# Designing a minibinder against an ACR family protein

The target is an ACR family protein from Chromatiaceae.

Target sequence: MNLFSLLLNHSLAPGRRHAAPIAALVGLCLGLPPAGDLYAAEQVRVRVGPAAFQVELAQTQEERRRGLMFRRHLPADQGMLFTQPPARAEFWMKNTLIPLDLLYFDAAGTLLQIVPEAQPCRQQDCPTYPSTSTAVGYILEIKGGEAARQAIQVGDPLALIR

Starting binder: DDEEEDEDDEAKLRRFSEIMRELAANDDLSDEEGIEQLAQLLASLGMPLSEDFLADILEYVVEEGLTVEEFFRIIKDFNDNDESQ

Backbone model:
């Protein structure tokens, strides 16, 4: 039974013909690569003040739109880095399943603003988390609460490291 | 404006549902091959996604017990948020 038949049988069965729970077949039987496969995005190491992270770079248009959508896990030392020409940043948590800290930097890599513990949103209408600055050049998404745990503060530098 | 897109969306959903039924019925098709075919259809409908991301969405949809229509709407909503280009 393939993934498509699992999904189709669920959607067509208001008067169910067989009692197999679809969720019991997910994961180990799918044969699909895990979410966030290394083949999907380039990774680099960065330092934000006292803390180091291994981050995925969001480079393509799809990578930028997708962000960390549908990720069920994000290790405390990992994240995703976005770049843009200096502008207001306006990020949201649509289809994001885990809490994130959103860190907004200027183009020189100075931390301007932290949005701590932005909450998951699975709704049609999700709030945005706009920057107060109109000159954001980098955005870092990390596990919710990690900025506080690492004592990351506004003014801390973002730097690429080995 | 929103109502003017409903008939185009219905046609796309119909095509999407047709390929989903075809993929479900093909016992010889691997999941990876099915994802590739679905990605090709989506590209032809103006809703291109990488195979990696489509696989992530499909896994989520299956795990949460969502319908084919809900699967389509997730993809369509993702694509529509960038139509302001």
């Amino acid at each position: 039974m393939n993934l498509f038949s699992l999904l189709l049988n669920h959607s067509l069965a208001p008067g169910r013909r067989h009692a197999a729970p679809i969720a019991a077949l997910v994961g180990l039987c799918l044969g699909l690569p895990p979410a966030g496969d290394l083949y999907a995005a380039e990774q680099v190491r960065v330092r934000v003040g006292p803390a180091a992270f291994q981050v995925e770079l969001a480079q393509t248009q799809e990578e930028r739109r997708r962000g960390l959508m549908f990720r069920r896990h994000l290790p405390a030392d990992q994240g995703m880095l976005f770049t843009q020409p200096p502008a207001r940043a306006e990020f949201w948590m649509k289809n994001t399943l885990i809490p994130l800290d959103l860190l907004y930097f200027d183009a020189a890599g100075t931390l301007l603003q932290i949005v701590p513990e932005a909450q998951p949103c699975r709704q049609q209408d999700c709030p945005t988390y706009p920057s107060t600055s109109t000159a954001v050049g980098y955005i870092l998404e990390i596990k919710g609460g990690e900025a506080a745990r690492q004592a990351i503060q506004v003014g801390d530098p973002l730097a690429l490291i080995r | 404006d929103d109502e003017e897109e409903d008939e185009d969306d219905e046609a796309k959903l119909r095509r999407f549902s047709e390929i989903m039924r075809e993929l479900a019925a093909n016992d010889d098709l691997s999941d990876e091959e099915g994802i590739e075919q679905l990605a090709q259809l989506l590209a032809s409908l103006g809703m291109p996604l990488s195979e990696d991301f489509l696989a992530d969405i499909l896994e989520y949809v299956v795990e949460e017990g969502l319908t084919v229509e809900e699967f389509f709407r997730i993809i369509k909503d993702f694509n529509d948020n960038d139509e302001s280009q």

All structures and changes in binding described here are computed predictions, not laboratory measurements.

## The binder's helices and tail

Q: What happens when the starting binder receives E32->R in helix 2 and A55->I in helix 3?

A: Predicted binding is essentially unchanged. Binder R32 only grazes target L32 and L38, and I55 brushes the same leucines where alanine made no steady contact. Such glancing contacts probably bury little surface, and the starting design stays.

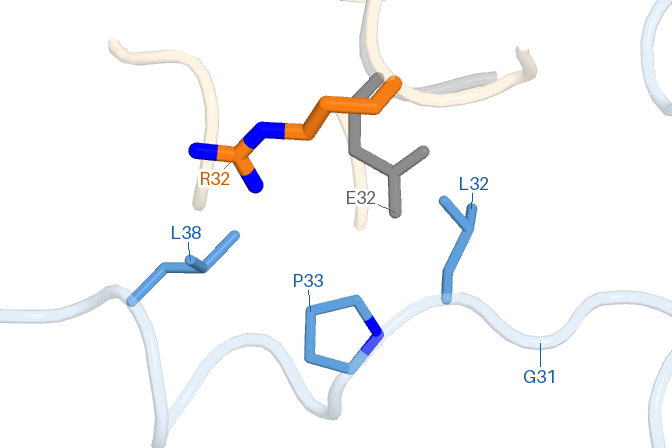
E32->R near target L32 and L38, with the old side chain gray, the new one orange and target residues blue. These views use one predicted model apiece and draw its polar contacts as dashes; the description keeps to bonds found in a majority of the models.

Q: What about L38->F in helix 2 with F71->W in helix 4?

A: The pair is predicted to impair binding. Binder F38 packs against target F4, which leucine hardly reached, and W71 adds F4 to its contact with target L7. However, binder L58 loses target L3 and binder V68 loses target L7, so the larger rings may displace their neighbours.

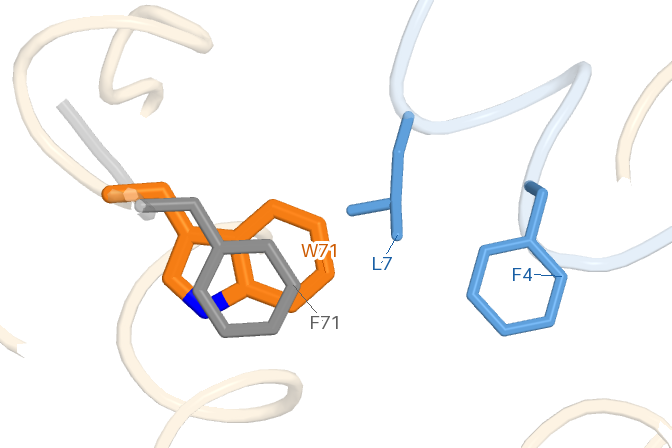
F71->W beside target F4 and L7.

Q: How does a variant fare with E59->T in helix 3, R73->Q in helix 4 and E83->Y in the C-terminal tail?

A: Predicted binding is improved. None of the old side chains held a steady contact. Now binder T59 rests on target A35, Q73 skims target Q124, and Y83 lies against target E90, W92 and T128. Binder D56 also gains a hydrogen bond to the backbone of target G36. Less charged side chains plausibly settle more easily on these surfaces, though no edit can be credited alone. All three carry forward into the best design so far.

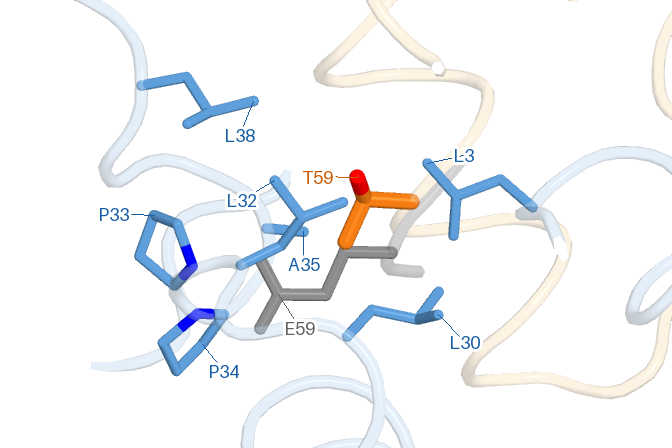
E59->T near target L32, P34 and A35.

Q: What follows from A24->M in helix 1 with Y83->W?

A: Both are predicted to be tolerated, without a gain worth keeping. Binder M24 retains target F4 and L8 and trades S5 for L7. Binder W83 keeps target W92 but gives up E90 and T128, so extra bulk seems to buy nothing.

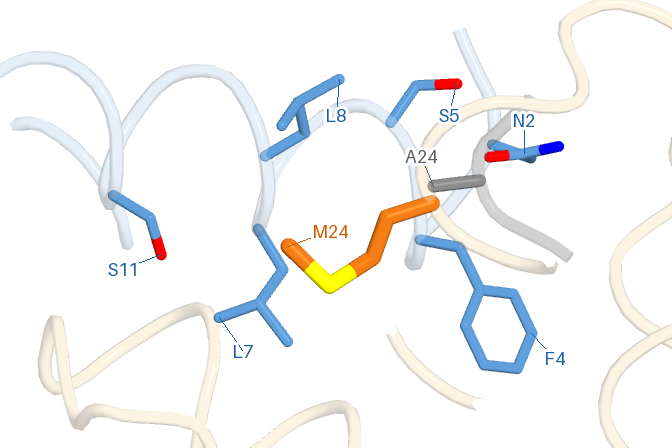
A24->M among target F4, S5, L7 and L8.

## Around target E62, R65 and R66

Q: What do F53->L in helix 3 and N79->S in helix 4 do?

A: Together they are predicted to be harmful. Binder L53 keeps target E62 and R66 but no longer reaches F70, while S79 is as peripheral to target R65 as asparagine was. Binder F78 also loses target E62, and D82 its salt bridge to target R65. Any of these shifts could contribute.

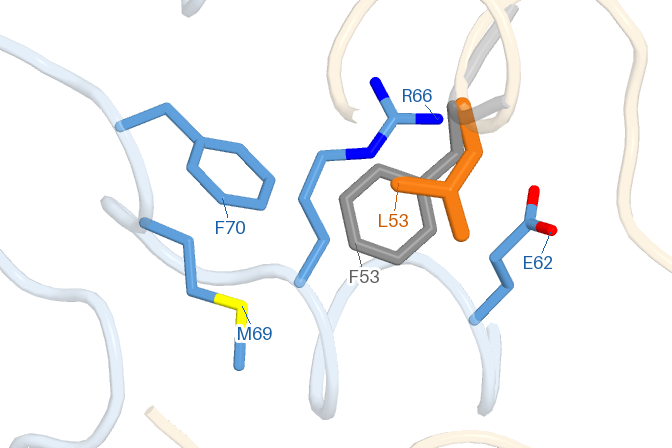
F53->L with target E62, R66, M69 and F70.

Q: And A24->G in helix 1, with D52->Q and F53->Y in helix 3?

A: Predicted binding is greatly reduced. Binder G24 only skims target F4, S5 and L8, where alanine packed. Position 52 moves its faint contact from target R66 to Y39, and Y53 keeps target R66 and F70 but loses E62. Glycine removes a packing methyl group and tends to destabilize helices, making it a plausible but unproven cause.

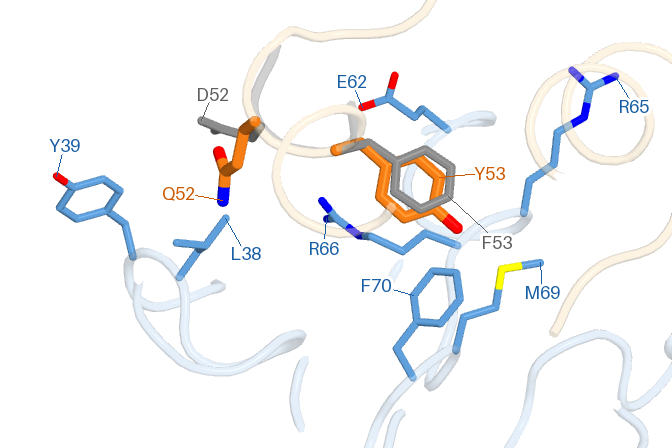
F53->Y and D52->Q near target Y39, E62, R66 and F70.

## Helix 2, the loops and the charged contacts

Q: What comes of I35->Y in helix 2 with D82->L in the tail?

A: The edits are predicted to be harmless, and the best design so far stays. Binder Y35 packs on target F4, which isoleucine only brushed, but binder D31 loses its hold on target L3. Binder L82 cannot form aspartate's salt bridge with target R65, suggesting that this bridge is dispensable or its loss is offset.

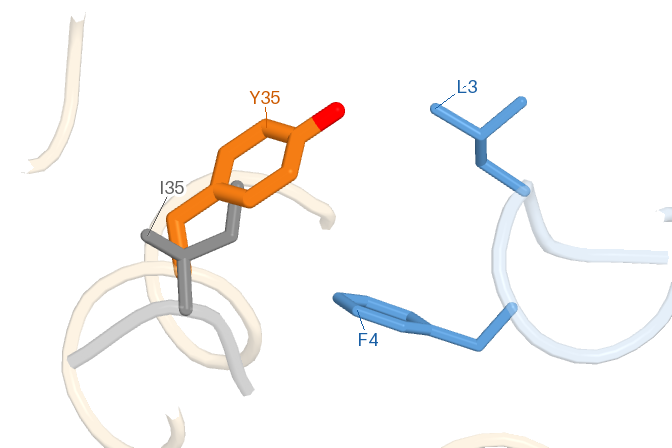
I35->Y beside target L3 and F4.

Q: How about I35->M with E64->Q in helix 3?

A: This variant is predicted to impair binding, even though binder M35 gains packing on target F4 and L30. Binder E64 formed salt bridges with target R72 and R122, whereas neutral Q64 scarcely reaches R122. The missing charge is a likely explanation, although the methionine may share responsibility.

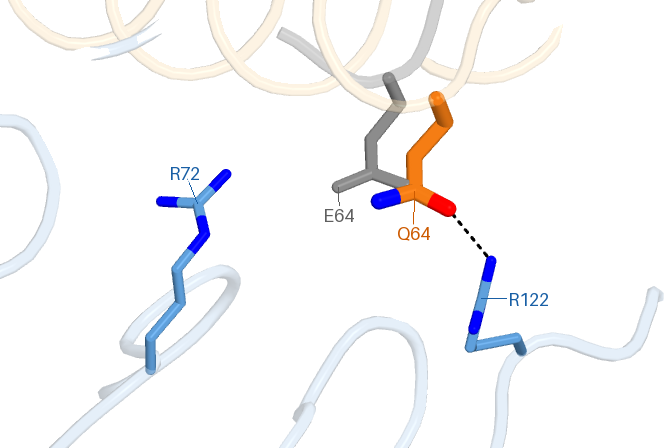
E64->Q with target R72 and R122.

Q: What is the effect of T67->I, in the loop before helix 4, with Y83->I?

A: Predicted binding stays about level, and neither edit is kept. Binder I67 sits on target S11 as threonine did. Binder I83 keeps target W92 and T128 and exchanges E90 for F91, so hydrophobic packing here apparently need not be aromatic.

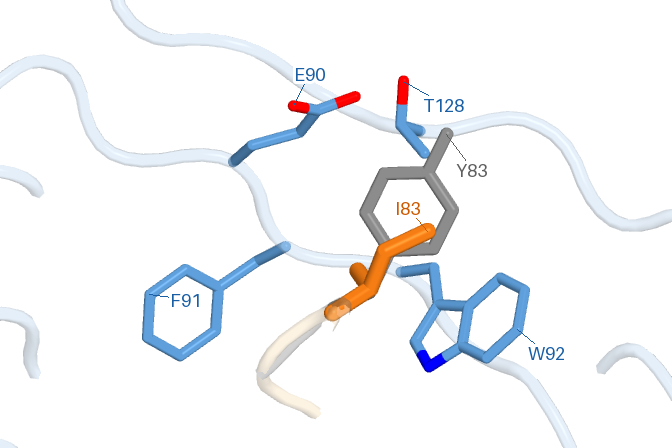
Y83->I with target E90, F91, W92 and T128.

Q: What happens with L49->Y, in the loop before helix 3, and D82->E?

A: The combination is predicted to be damaging. Binder Y49 loses leucine's faint contact with target E62, and E82, though still acidic, loses the salt bridge to target R65. Since leucine at 82 was tolerated, that bridge alone is a poor explanation. Packing also disappears between binder M20 and target L7, and between binder F78 and target E62.

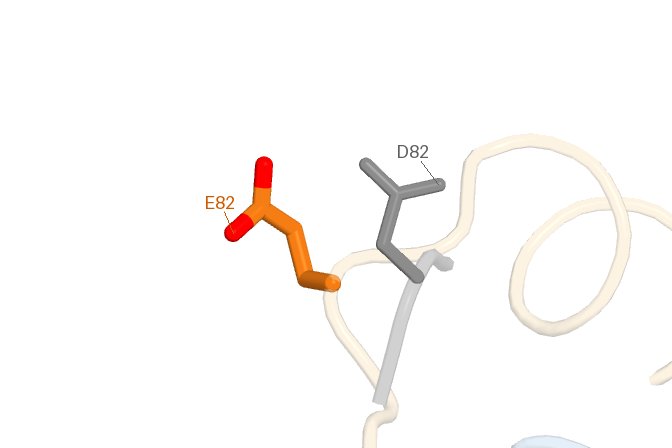
D82->E, with the old binder laid onto the new pose and no target residue close enough to draw.

## The tail and the faces of helices 1 and 3

Q: What do N79->T in helix 4 and Q85->N at the C-terminus bring?

A: They are predicted to be advantageous. Binder T79 remains marginal to target R65. Binder N85 preserves glutamine's hydrogen bonds to target T96 and the R64 backbone, adds one to the K94 backbone, and packs on M69 instead of R66 and G67. Binder S84 gains a backbone hydrogen bond with target E90. The shorter amide may seat the tail more snugly, though it is not tested alone. Both edits join the best design so far.

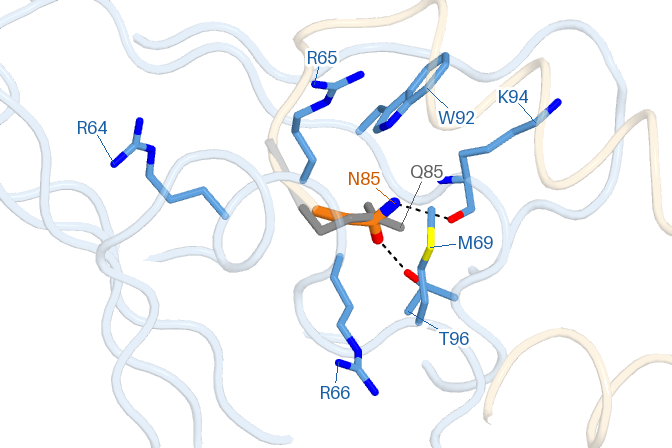
Q85->N among target R64, M69, K94 and T96.

Q: How does the binder respond to M20->L in helix 1, L49->H in the loop and D56->H in helix 3?

A: Predicted binding is sharply reduced. Binder L20 keeps methionine's contacts with target F4 and L7, while H49 loses touch with target E62. Binder D56 had bonded to the target G36 backbone, packed on target L38 and paired with target R66; H56 merely grazes target Y39. Binder S50 also loses its hydrogen bonds to target E62. Disruption of this polar network probably matters.

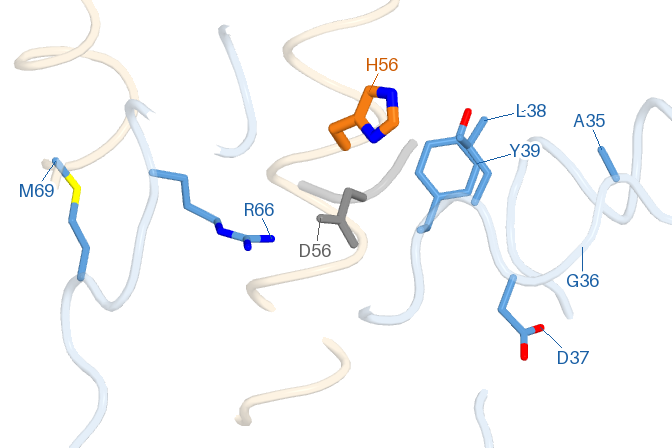
D56->H near target G36, L38, Y39 and R66.

Q: What about M20->V with D28->E, in the loop after helix 1?

A: These are predicted to be tolerated and are not carried forward. Binder V20 packs on target L8 instead of F4 and L7, perhaps an even exchange of hydrophobic contacts. Neither acid at binder position 28 steadily touches the target.

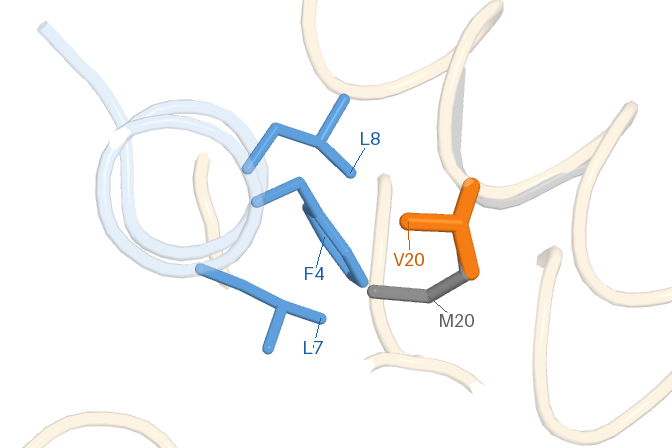
M20->V with target F4, L7 and L8.

Q: What results from D56->H and L58->M in helix 3, together with N85->L?

A: The variant is predicted to be severely damaging. Binder M58 keeps leucine's packing on target L3 and F4, but H56 has no steady contact. Binder L85 lies on target W92, without asparagine's hydrogen bonds to R64, K94 and T96. Both variants containing H56 fare much worse, which implicates it without separating it from the other edits.

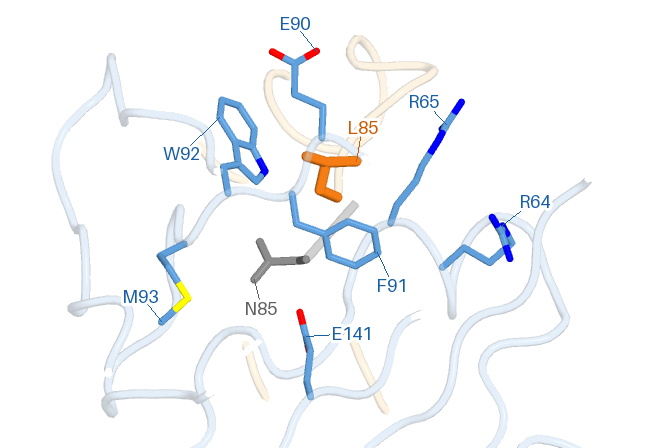
N85->L near target R64, F91 and W92.

## Helices 2 to 4 and the tail

Q: What happens with L38->E in helix 2, E63->Y in helix 3 and F78->E in helix 4?

A: Predicted binding is drastically reduced, and the binder cannot be placed reliably, so its new contacts are unknown. Previously, binder E63 paired with target R72 and bonded to the A35 backbone, F78 packed against target E62, R65, R66 and M69, and L38 brushed target F4. Removing that acid while charging two hydrophobic positions could upset both the interface and the fold.

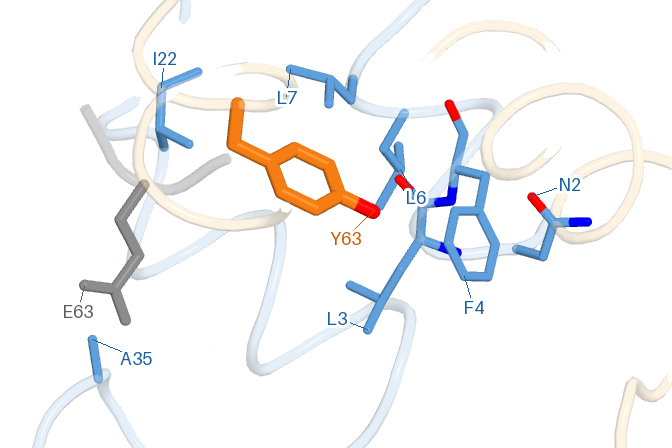
E63->Y near target L6, I22 and A35, with the variant laid onto the earlier design's pose.

Q: How do R21->A in helix 1 and D82->T fare?

A: Predicted binding is about the same, so the best design so far stays. Binder A21 only skims target L8, where arginine packed. Binder D82 by now just brushes target Q61 and R65, and T82 still brushes R65. Both positions appear peripheral.

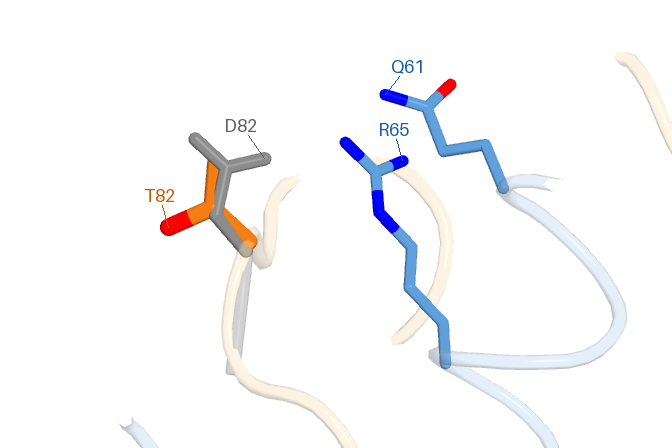
D82->T near target Q61 and R65.

Q: What is the outcome of F53->V in helix 3 with N81->S in the tail?

A: The pair is predicted to improve binding, and both edits are kept. Binder V53 packs on target E62, giving up phenylalanine's contacts with R66, M69 and F70. Binder S81 keeps the backbone hydrogen bond to target R65 but leaves W92, which gains a hydrogen bond from binder N85. Serine may make room for the tail. The contacts do not explain why the valine variant gains where the leucine variant lost, and their partner edits differ.

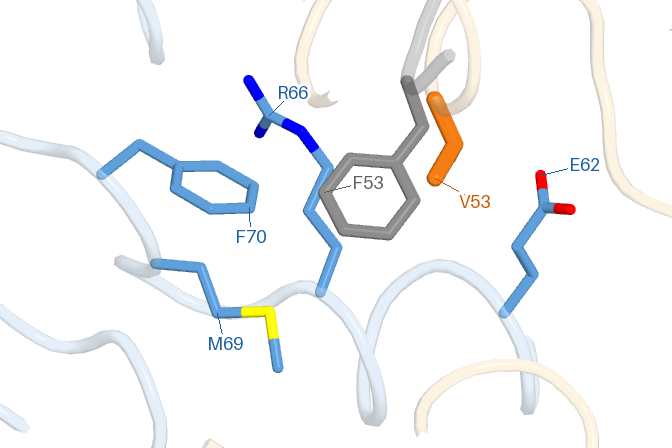
F53->V with target E62, R66, M69 and F70.

## What the target wants

That last variant is the overall best, with predicted binding far better than at the start and a confidently modelled interface. It carries F53->V, E59->T, R73->Q, N79->T, N81->S, E83->Y and Q85->N.

Final binder: DDEEEDEDDEAKLRRFSEIMRELAANDDLSDEEGIEQLAQLLASLGMPLSEDVLADILTYVVEEGLTVEEFFQIIKDFTDSDYSN

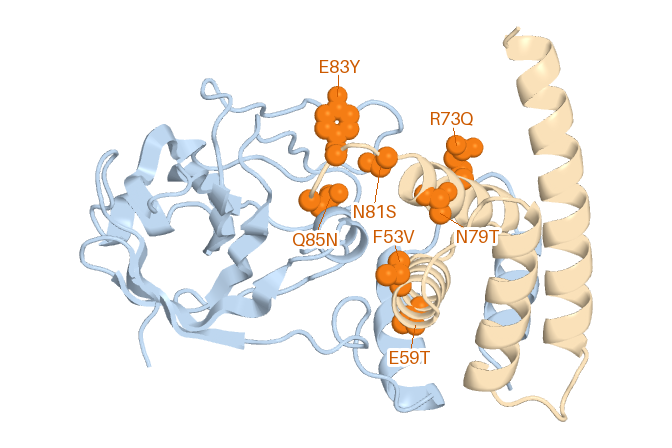
The final complex, with the target pale blue, the binder pale orange and side chains that differ from the start as orange spheres.

The predictions favor hydrophobic cover for target L3, F4, L7 and L8, supplied by binder M20, L23, A24, L58, V61, V62, V68 and F71. Binder I57 and Y60 cover target F70, T59 rests on target A35, and F78 packs around target R65, R66 and M69.

They also favor acids facing the target's arginines: binder D56 with R66, E63 with R72, and E64 with R72 and R122. In the tail, the preferred arrangement has a small serine at 81, a packing side chain such as tyrosine at 83 against target W92, and asparagine at 85 hydrogen bonding to target W92, K94 and T96.

Because edits come in groups, the cautions are inferences. The predictions argue against removing those acids, putting glycine at binder position 24 or leucine at 85, and either enlarging binder positions 38 and 71 together or charging 38 and 78.